Fitting a nanobody to an acidic surface of an alpha/beta hydrolase

A surface that mixes carboxylates with nonpolar side chains poses a double problem: a binder must cover the greasy parts without stripping water from charges it cannot pair. This site, on an alpha/beta hydrolase family protein from Corynebacterium oculi, spanned a strand, neighboring helices and loops, with glutamates and aspartates scattered around a leucine and a tryptophan.

Target sequence: MKALGQDVIAQVEALGGSVHLIGHDYGAQMGYEALNVSPHSFKTATFLAVCHPNIIAQNMKRHPLDAWKLRHVFYFSAGTLAEKRVPANNFAYIDTLWKRWSPQLELPEGYLDRVKAMYRDSWPSPVAQYRNMDLTPLTGKFTVPTLQILGAHDGTTSEHTAEGNADLFAGEYSEVTLDNGAHFTHLDAPDEVADLIVNWLRR

Starting nanobody: EVQLVESGGGLVQAGGSLGLSCSASGLDLKKSSTGWYRQAPGKQREFVARIYNIDLPNYADTVKGRFTISRDNAKNTVYLQMNSLKPEDTAVYYCSSYPPGKPPYWGQGTLVTVSS

Modelled complex:
């Protein structure tokens, strides 16, 4: 995770200054790392579906059901087993995960075929990255204005998963749960997510 | 504990107006996303309107332009002003609130009947 956070920071530098950060799922975790290491690189942050990894880990210890909902993380981090099995049957497991994580999501024809093609072209990186999830330790609270968007029906989380995330912030922090959204919040409720982000950027 | 109490339901003629209130105790509505859902007899509960804790209102397409949601932080109350009411708006209206990091809370509901 540390190296991926540095890549985000390097991209901000290449763009010539500070930016608005938006991250989804694993991109949210990369974003939290970048936000911790280089807060001046960002004017605001918006994180979709996934809260801070320390909060997720904390709540998995308190609530064993949370660990079950995140069982794919343990599967992907356990050696090379996922690298060998996930491609089977034309990445059929990806169909299973997307239905589990966003159970009401209706996708345009061919959408998952394009996702699978991207996985095929970059394989095994999409699962291998789960074996390097170390973060830079937090030495203080976040000061960058941050919007956390969660999906009420997200198959990867429970009602407890995000408990305590607000305590990580000294700066402006808002947490919104979409009752019509799940894990792929920006696909489940695209107009609503866009409105929330645009409203946040104009603050 | 946490309670959401709806009020303001009743009988109104089509084309009329009605205001609903949702008062909270044990929960700060300024810090929650709070809204209204409705359920007509024999139908599934459906979203009507919500106000996010960042003060952004959001409406179902069926009520846009007719209904207005607002929050009074001093009274810890969310309001739904319903104008240009139609018989199709007849339902039990439920208040629901999503506080950060916790499950949603629901009220007991208030009946709105719109006669033709």
């Amino acid at each position: 995770m540390k190296a991926l956070g540095q890549d985000v920071i390097a991209q901000v530098e290449a763009l010539g200054g500070s930016v608005h950060l938006i991250g989804h799922d694993y991109g949210a975790q990369m974003g939290y790392e970048a936000l911790n290491v280089s807060p001046h690189s960002f004017k605001t942050a918006t994180f979709l579906a996934v809260c801070h990894p320390n909060i997720i880990a904390q709540n998995m210890k308190r609530h064993p059901l949370d660990a079950w909902k995140l069982r794919h993380v343990f599967y992907f981090s356990a050696g090379t087993l996922a690298e060998k099995r996930v491609p089977a049957n034309n990445f059929a497991y990806i169909d299973t995960l997307w239905k589990r994580w966003s159970p009401q999501l209706e996708l345009p024809e061919g959408y998952l075929d394009r996702v699978k093609a991207m996985y095929r072209d970059s394989w095994p990186s999409p699962v291998a990255q789960y074996r390097n999830m170390d973060l830079t330790p937090l030495t203080g609270k976040f000061t960058v204005p941050t919007l956390q968007i969660l999906g009420a029906h997200d198959g990867t989380t429970s009602e407890h998963t995000a408990e305590g995330n607000a305590d990580l912030f000294a700066g402006e922090y808002s947490e919104v749960t979409l009752d019509n959204g799940a894990h792929f919040t920006h696909l489940d409720a695209p107009d609503e997510v866009a409105d929330l982000i645009v409203n946040w950027l104009r603050r | 504990e946490v309670q959401l109490v709806e009020s303001g339901g009743g009988l109104v003629q089509a084309g009329g107006s009605l205001g609903l209130s949702c008062s909270a105790s044990g929960l700060d509505l300024k810090k929650s996303s709070t809204g209204w859902y409705r359920q007509a007899p024999g139908k599934q509960r459906e979203f009507v309107a919500r106000i996010y804790n960042i003060d952004l209102p959001n409406y179902a397409d069926t009520v846009k332009g007719r209904f207005t949601i607002s929050r009074d932080n001093a009274k810890n109350t969310v309001y739904l002003q319903m104008n240009s009411l139609k018989p199709e708006d007849t339902a039990v209206y439920y208040c629901s609130s999503y506080p950060p990091g916790k499950p949603p809370y629901w009220g007991q509901g208030t009946l709105v009947t719109v006669s033709s």

All structures and binding outcomes here came from a model's predictions, and nothing was measured. Numbering runs sequentially along each chain, without an antibody scheme; residues mentioned below with numbers above 116 belong to the target, and the rest to the binder.

Initially, the binder's CDR2 residues Tyr52, Ile54 and Leu56 gathered around the target's helical Leu196. Arg50 formed salt bridges with Asp179 and Glu192, while CDR3 lay against the strand at Glu175 and Thr177. Each candidate was made from, and compared with, the parent sequence, meaning the best design up to that point.

Ile54Val/Tyr98Ile/Pro100Leu/Gly101Tyr was predicted to destabilize the complex severely. In the parent, Ile54 touched Leu196, Asn199 and Trp200, Tyr98 covered Thr177 and Asp179, and Pro100 and the Gly101 backbone engaged Glu175. The candidate had no reliable pose. Replacing proline and glycine together may have reshaped CDR3, but no single mutation could be blamed.

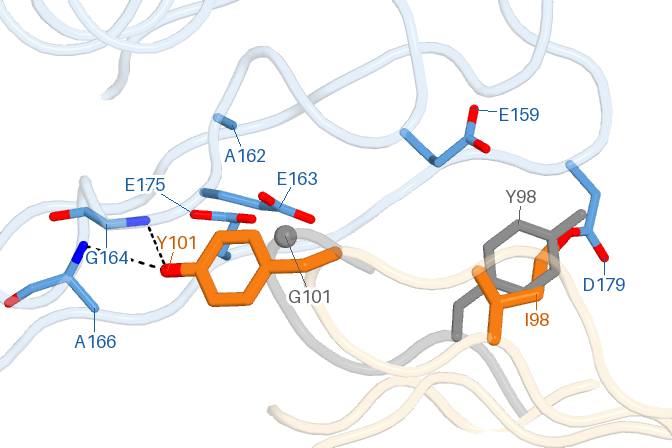
Gly101Tyr and Tyr98Ile near Glu159, Glu175 and Asp179, with old side chains gray, new ones orange and target residues blue. In every panel, a dashed line is a polar contact in that particular model; some don't hold up in repeat predictions, and the text doesn't count them.

The candidate Ser33Leu/Tyr52His/Leu56Asn/Lys102Tyr was predicted to bind far worse and could not be placed with confidence. Ser33 and Lys102 had only grazed the target, but Tyr52 had covered Val176, Leu178 and Leu196 and hydrogen-bonded to Glu192, and Leu56 had lain along the helix. Smaller or more polar replacements plausibly suited this nonpolar patch poorly.

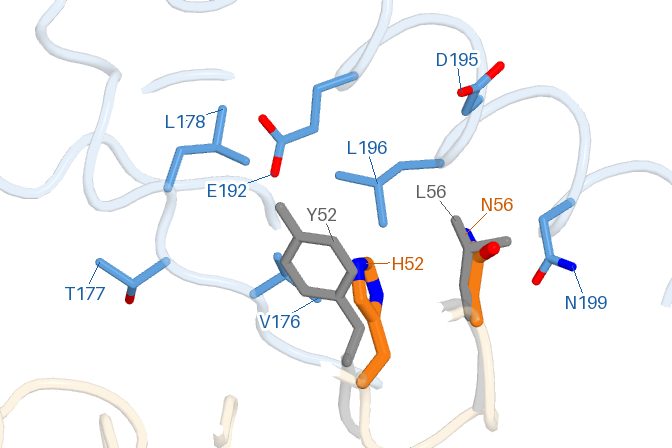
Tyr52His and Leu56Asn, overlaid on the parent's pose, near Val176, Glu192 and Leu196.

Asn53Asp/Ile54Phe/Leu56Tyr, all in CDR2, was predicted to stabilize the complex greatly. Position 53 traded a hydrogen bond to the Glu175 backbone for one to Ser174. Phe54 kept Asn199 and Trp200 and reached Ser174 in place of Leu196, while Tyr56 rested on Asn199 without the leucine's contacts to Asp195 and Leu196. Elsewhere, Pro100 gained Ala166, Tyr52 lost Leu178 and Tyr98 lost Asp179. Broad aromatic rings may have fitted the helix better, although the mutations were not separated. This candidate became the parent sequence.

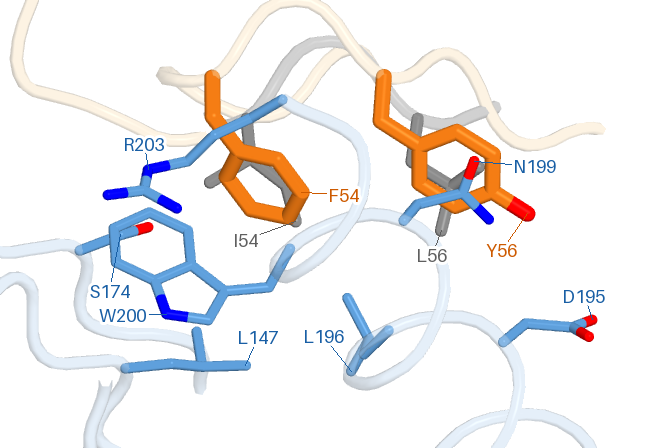
Ile54Phe and Leu56Tyr beside Ser174, Leu196, Asn199 and Trp200.

With Arg50Gly/Tyr56Arg, predicted binding was much worse, and no dependable pose emerged. Glycine could not replace the Arg50 salt bridge to Asp179, and arginine put a flexible, charged chain where a ring had met Asn199. Either loss could have mattered.

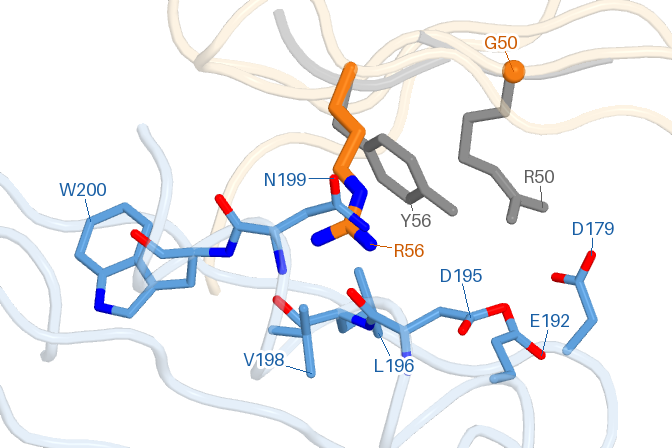
Tyr56Arg and Arg50Gly, superimposed on the parent's pose, near Asp179, Glu192 and Asn199.

Asp53Arg/Phe54Trp/Pro100Ala was predicted to destabilize the complex sharply. Asp53 had bonded to Ser174, Phe54 had fitted between that serine and Trp200, and Pro100 had touched Ala166 and Glu175. With the new arrangement uncertain, crowding in CDR2 and a loosened CDR3 remained only possible explanations.

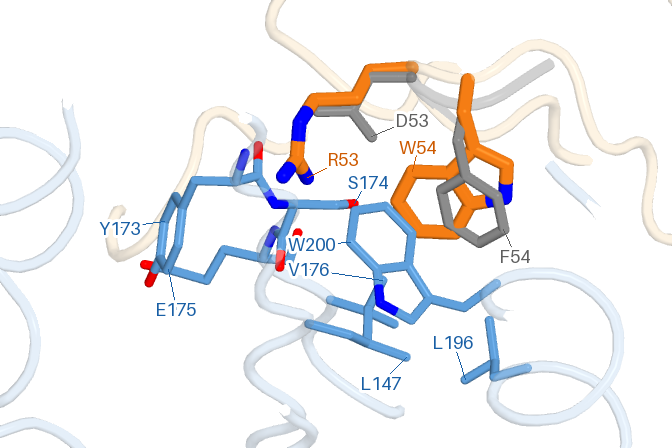
Phe54Trp and Asp53Arg, laid onto the parent's pose, near Ser174, Leu196 and Trp200.

For Ser33His/Tyr56Ser/Gly101Tyr, the prediction was far worse binding, again without a trustworthy pose. The mutations enlarged a CDR1 residue that had brushed the strand, removed the ring from Asn199, and added bulk where the Gly101 backbone had bonded to Glu175. Both candidates carrying Tyr101 fared badly, suggesting a need for glycine without isolating it.

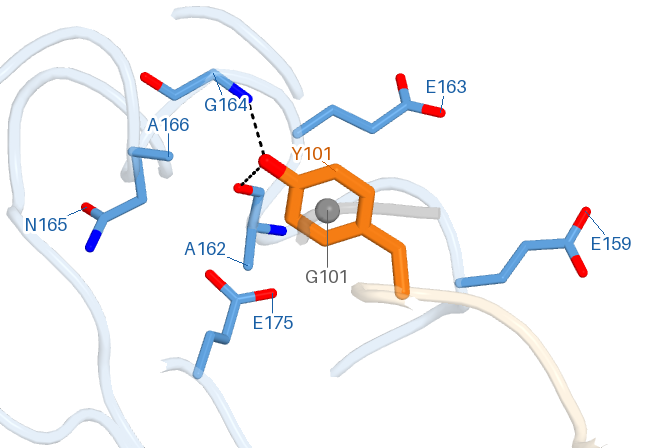
Gly101Tyr near Glu159, Glu163, Ala166 and Glu175.

The CDR3 pair Tyr98Arg/Pro103Lys was predicted to stabilize the complex. Arg98 lay against Thr177 and Lys103 against Glu159, just as their predecessors had. No new salt bridge appeared, so the contacts did not explain the gain; general attraction between added positive charge and the acidic surface was a reasonable inference. Both mutations entered the parent sequence.

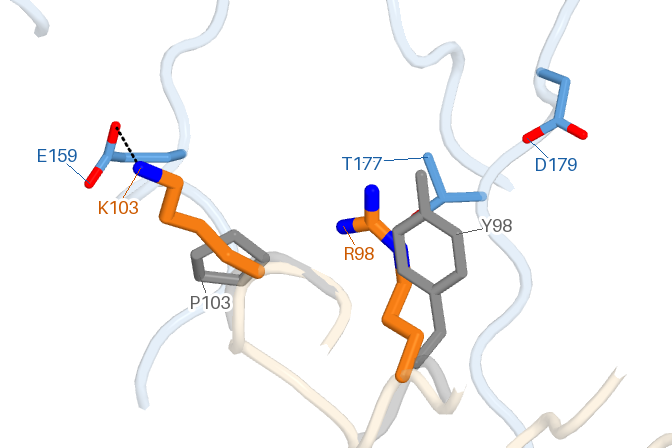
Tyr98Arg and Pro103Lys with Glu159, Thr177 and Asp179.

Phe54Thr/Tyr56Leu/Arg98Tyr/Lys103Pro was predicted to bind much worse. Thr54 hydrogen-bonded to Asn199 and still touched Trp200, but no longer reached Ser174. Leu56 spread over Asp195, Leu196 and Asn199, Tyr98 regained Asp179, Pro103 stayed on Glu159, and Tyr52 bonded to Glu192. These contacts apparently could not offset the combined removal of the aromatic rings from CDR2 and the positive charges from CDR3.

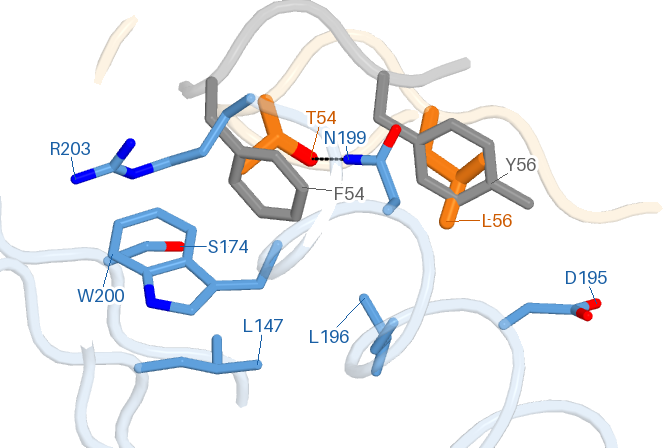
Phe54Thr and Tyr56Leu near Asp195, Leu196, Asn199 and Trp200.

Asp28Thr/Lys102Arg left predicted binding essentially unchanged. Neither the CDR1 position nor the CDR3 position made lasting contact with the target before or after mutation, which fitted the neutral result. The parent sequence was retained.

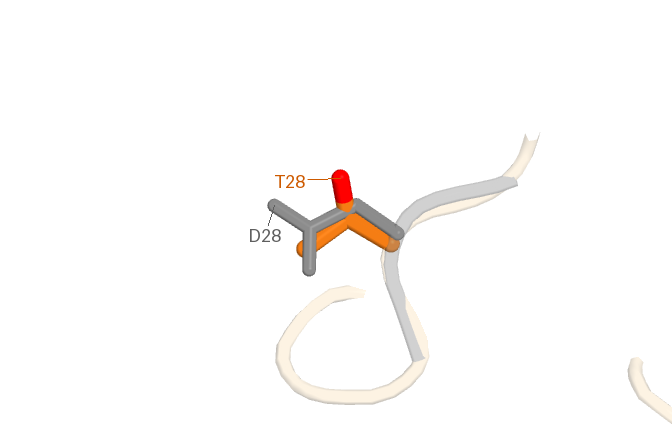
Asp28Thr, with no target residue near enough to be shown.

Tyr56Arg/Pro100Phe was predicted to destabilize the complex. Arg56 added a salt bridge to Asp195 and a hydrogen bond to Asn199. Phe100 kept Glu175 but exchanged Ala166 for Tyr173 and Ser174, while Phe54 shifted from Asn199 to Leu196. Exposed salt bridges often yield little because water competes for both charges, and this one may not have repaid the loss of the tyrosine or proline.

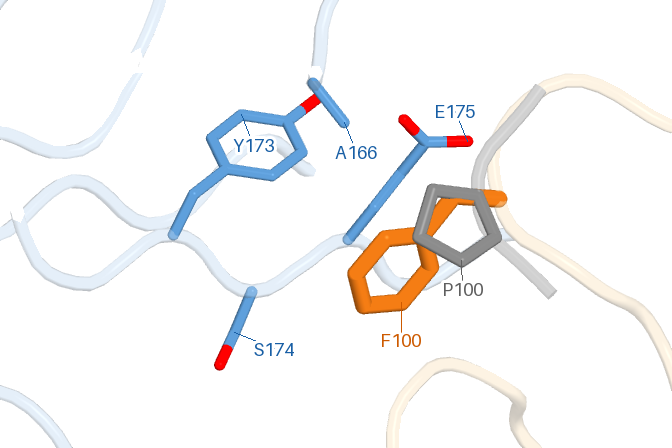
Pro100Phe beside Ala166, Tyr173, Ser174 and Glu175.

The candidate Asp53Asn/Asn58Thr was predicted to bind about as well as the parent, which stayed in place. Asn53 preserved the Ser174 hydrogen bond and added one to the Tyr173 backbone. Thr58 gave up a marginal contact with Glu192, and framework Tyr37 lost its packing against Asp179. Position 53 therefore seemed not to need a negative charge.

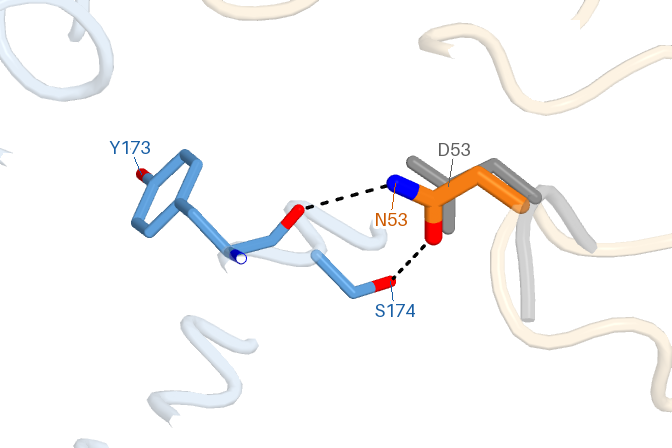
Asp53Asn with Tyr173 and Ser174.

Tyr56Leu/Pro100Val brought a large predicted destabilization. Leu56 touched Leu196 as well as Asn199, Val100 kept Glu175 but swapped Ala166 for Tyr173, and Phe54 gained Leu147 and Leu196. The extra nonpolar contacts did not account for the result. Proline's restraint of the CDR3 backbone, the tyrosine ring, or both may have been worth more.

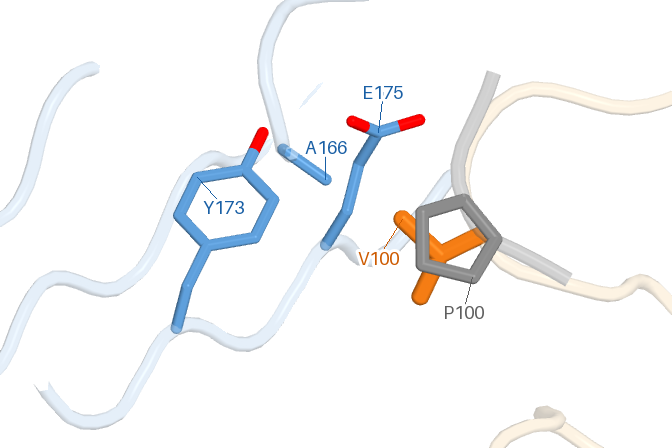
Pro100Val near Ala166, Tyr173 and Glu175.

Asp53Glu/Tyr56Lys was also predicted to bind far worse. Glu53 still hydrogen-bonded to Ser174 but no longer nestled against it, and Lys56 met Asn199 without pairing with nearby Asp195. Long, flexible side chains lose freedom on binding, and these appeared to gain nothing in return.

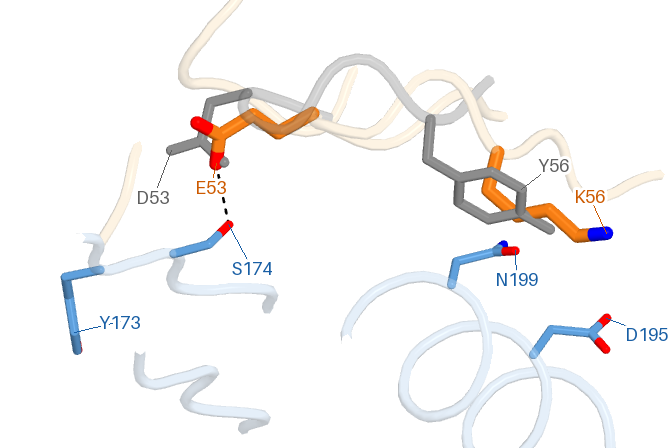
Tyr56Lys and Asp53Glu near Ser174, Asp195 and Asn199.

Asp53Asn/Tyr56Leu was predicted to bind worse than the parent. Asn53 maintained the Ser174 contacts, Leu56 and Phe54 both picked up Leu196, and Tyr52 bonded to Glu192. Because Asn53 had been tolerated alongside Thr58, the loss of Tyr56 was the likelier cause. Its advantage was not evident from the contacts, though a flat ring may suit the Asn199 amide better than a branched chain does.

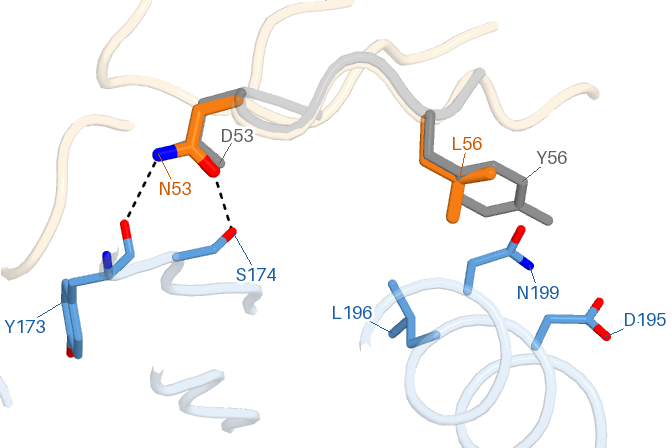
Tyr56Leu and Asp53Asn near Ser174, Leu196 and Asn199.

Ser33Asn/Phe54Tyr/Asp55Gly/Pro57Leu was predicted to stabilize the complex and became the parent sequence. Asn33 hydrogen-bonded to the Glu175 backbone, where serine had made no stable contact. Tyr54 kept the phenylalanine's partners, reached Arg203 and hydrogen-bonded to the Leu196 backbone. Positions 55 and 57 remained off the target, but could have altered the loop's shape, and Gly55 removed a negative charge. The new hydrogen bonds were plausible contributors, with their individual shares unknown.

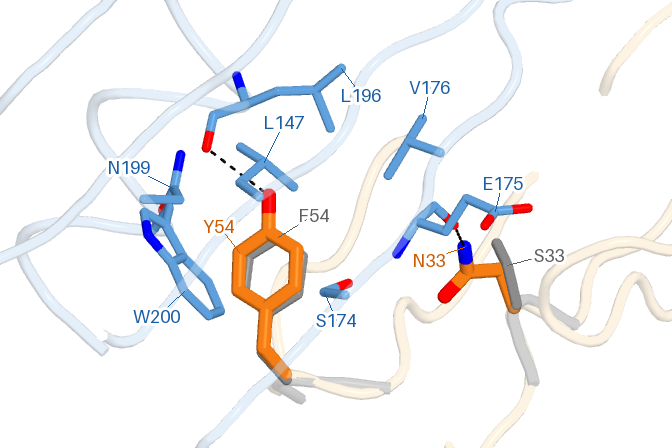
Phe54Tyr and Ser33Asn with Glu175, Leu196, Asn199 and Trp200.

That candidate was the best overall. It had a confidently modelled interface and was predicted to bind far better than the starting nanobody, carrying Ser33Asn/Asn53Asp/Ile54Tyr/Asp55Gly/Leu56Tyr/Pro57Leu/Tyr98Arg/Pro103Lys.

Final nanobody: EVQLVESGGGLVQAGGSLGLSCSASGLDLKKSNTGWYRQAPGKQREFVARIYDYGYLNYADTVKGRFTISRDNAKNTVYLQMNSLKPEDTAVYYCSSRPPGKKPYWGQGTLVTVSS

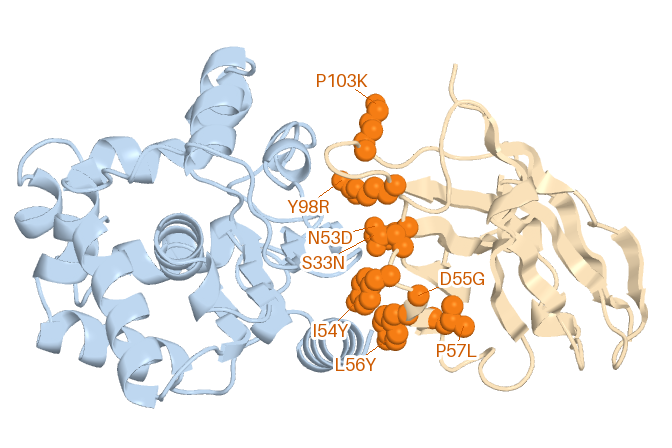
The whole final complex, with the target pale blue, the binder pale orange and side chains differing from the start as orange spheres.

For this target, the predictions favored an aromatic CDR2: Tyr52 over Val176 and Leu196, Tyr54 beside Trp200 with a hydrogen bond to the helix backbone, and Tyr56 along Asp195, Leu196 and Asn199. They favored short polar side chains at the strand, with Asp or Asn at 53 for Ser174 and Asn33 for the Glu175 backbone. The best design also kept Tyr37 and Arg50 paired with Asp179, retained Pro100 and Gly101 against Glu175, and gained positive charge at 98 and 103. Changes to avoid, judged mostly from combined mutations, were replacing Tyr56, placing threonine, valine or tryptophan at 54, lengthening residue 53, removing Arg50 and disturbing the proline and glycine of CDR3.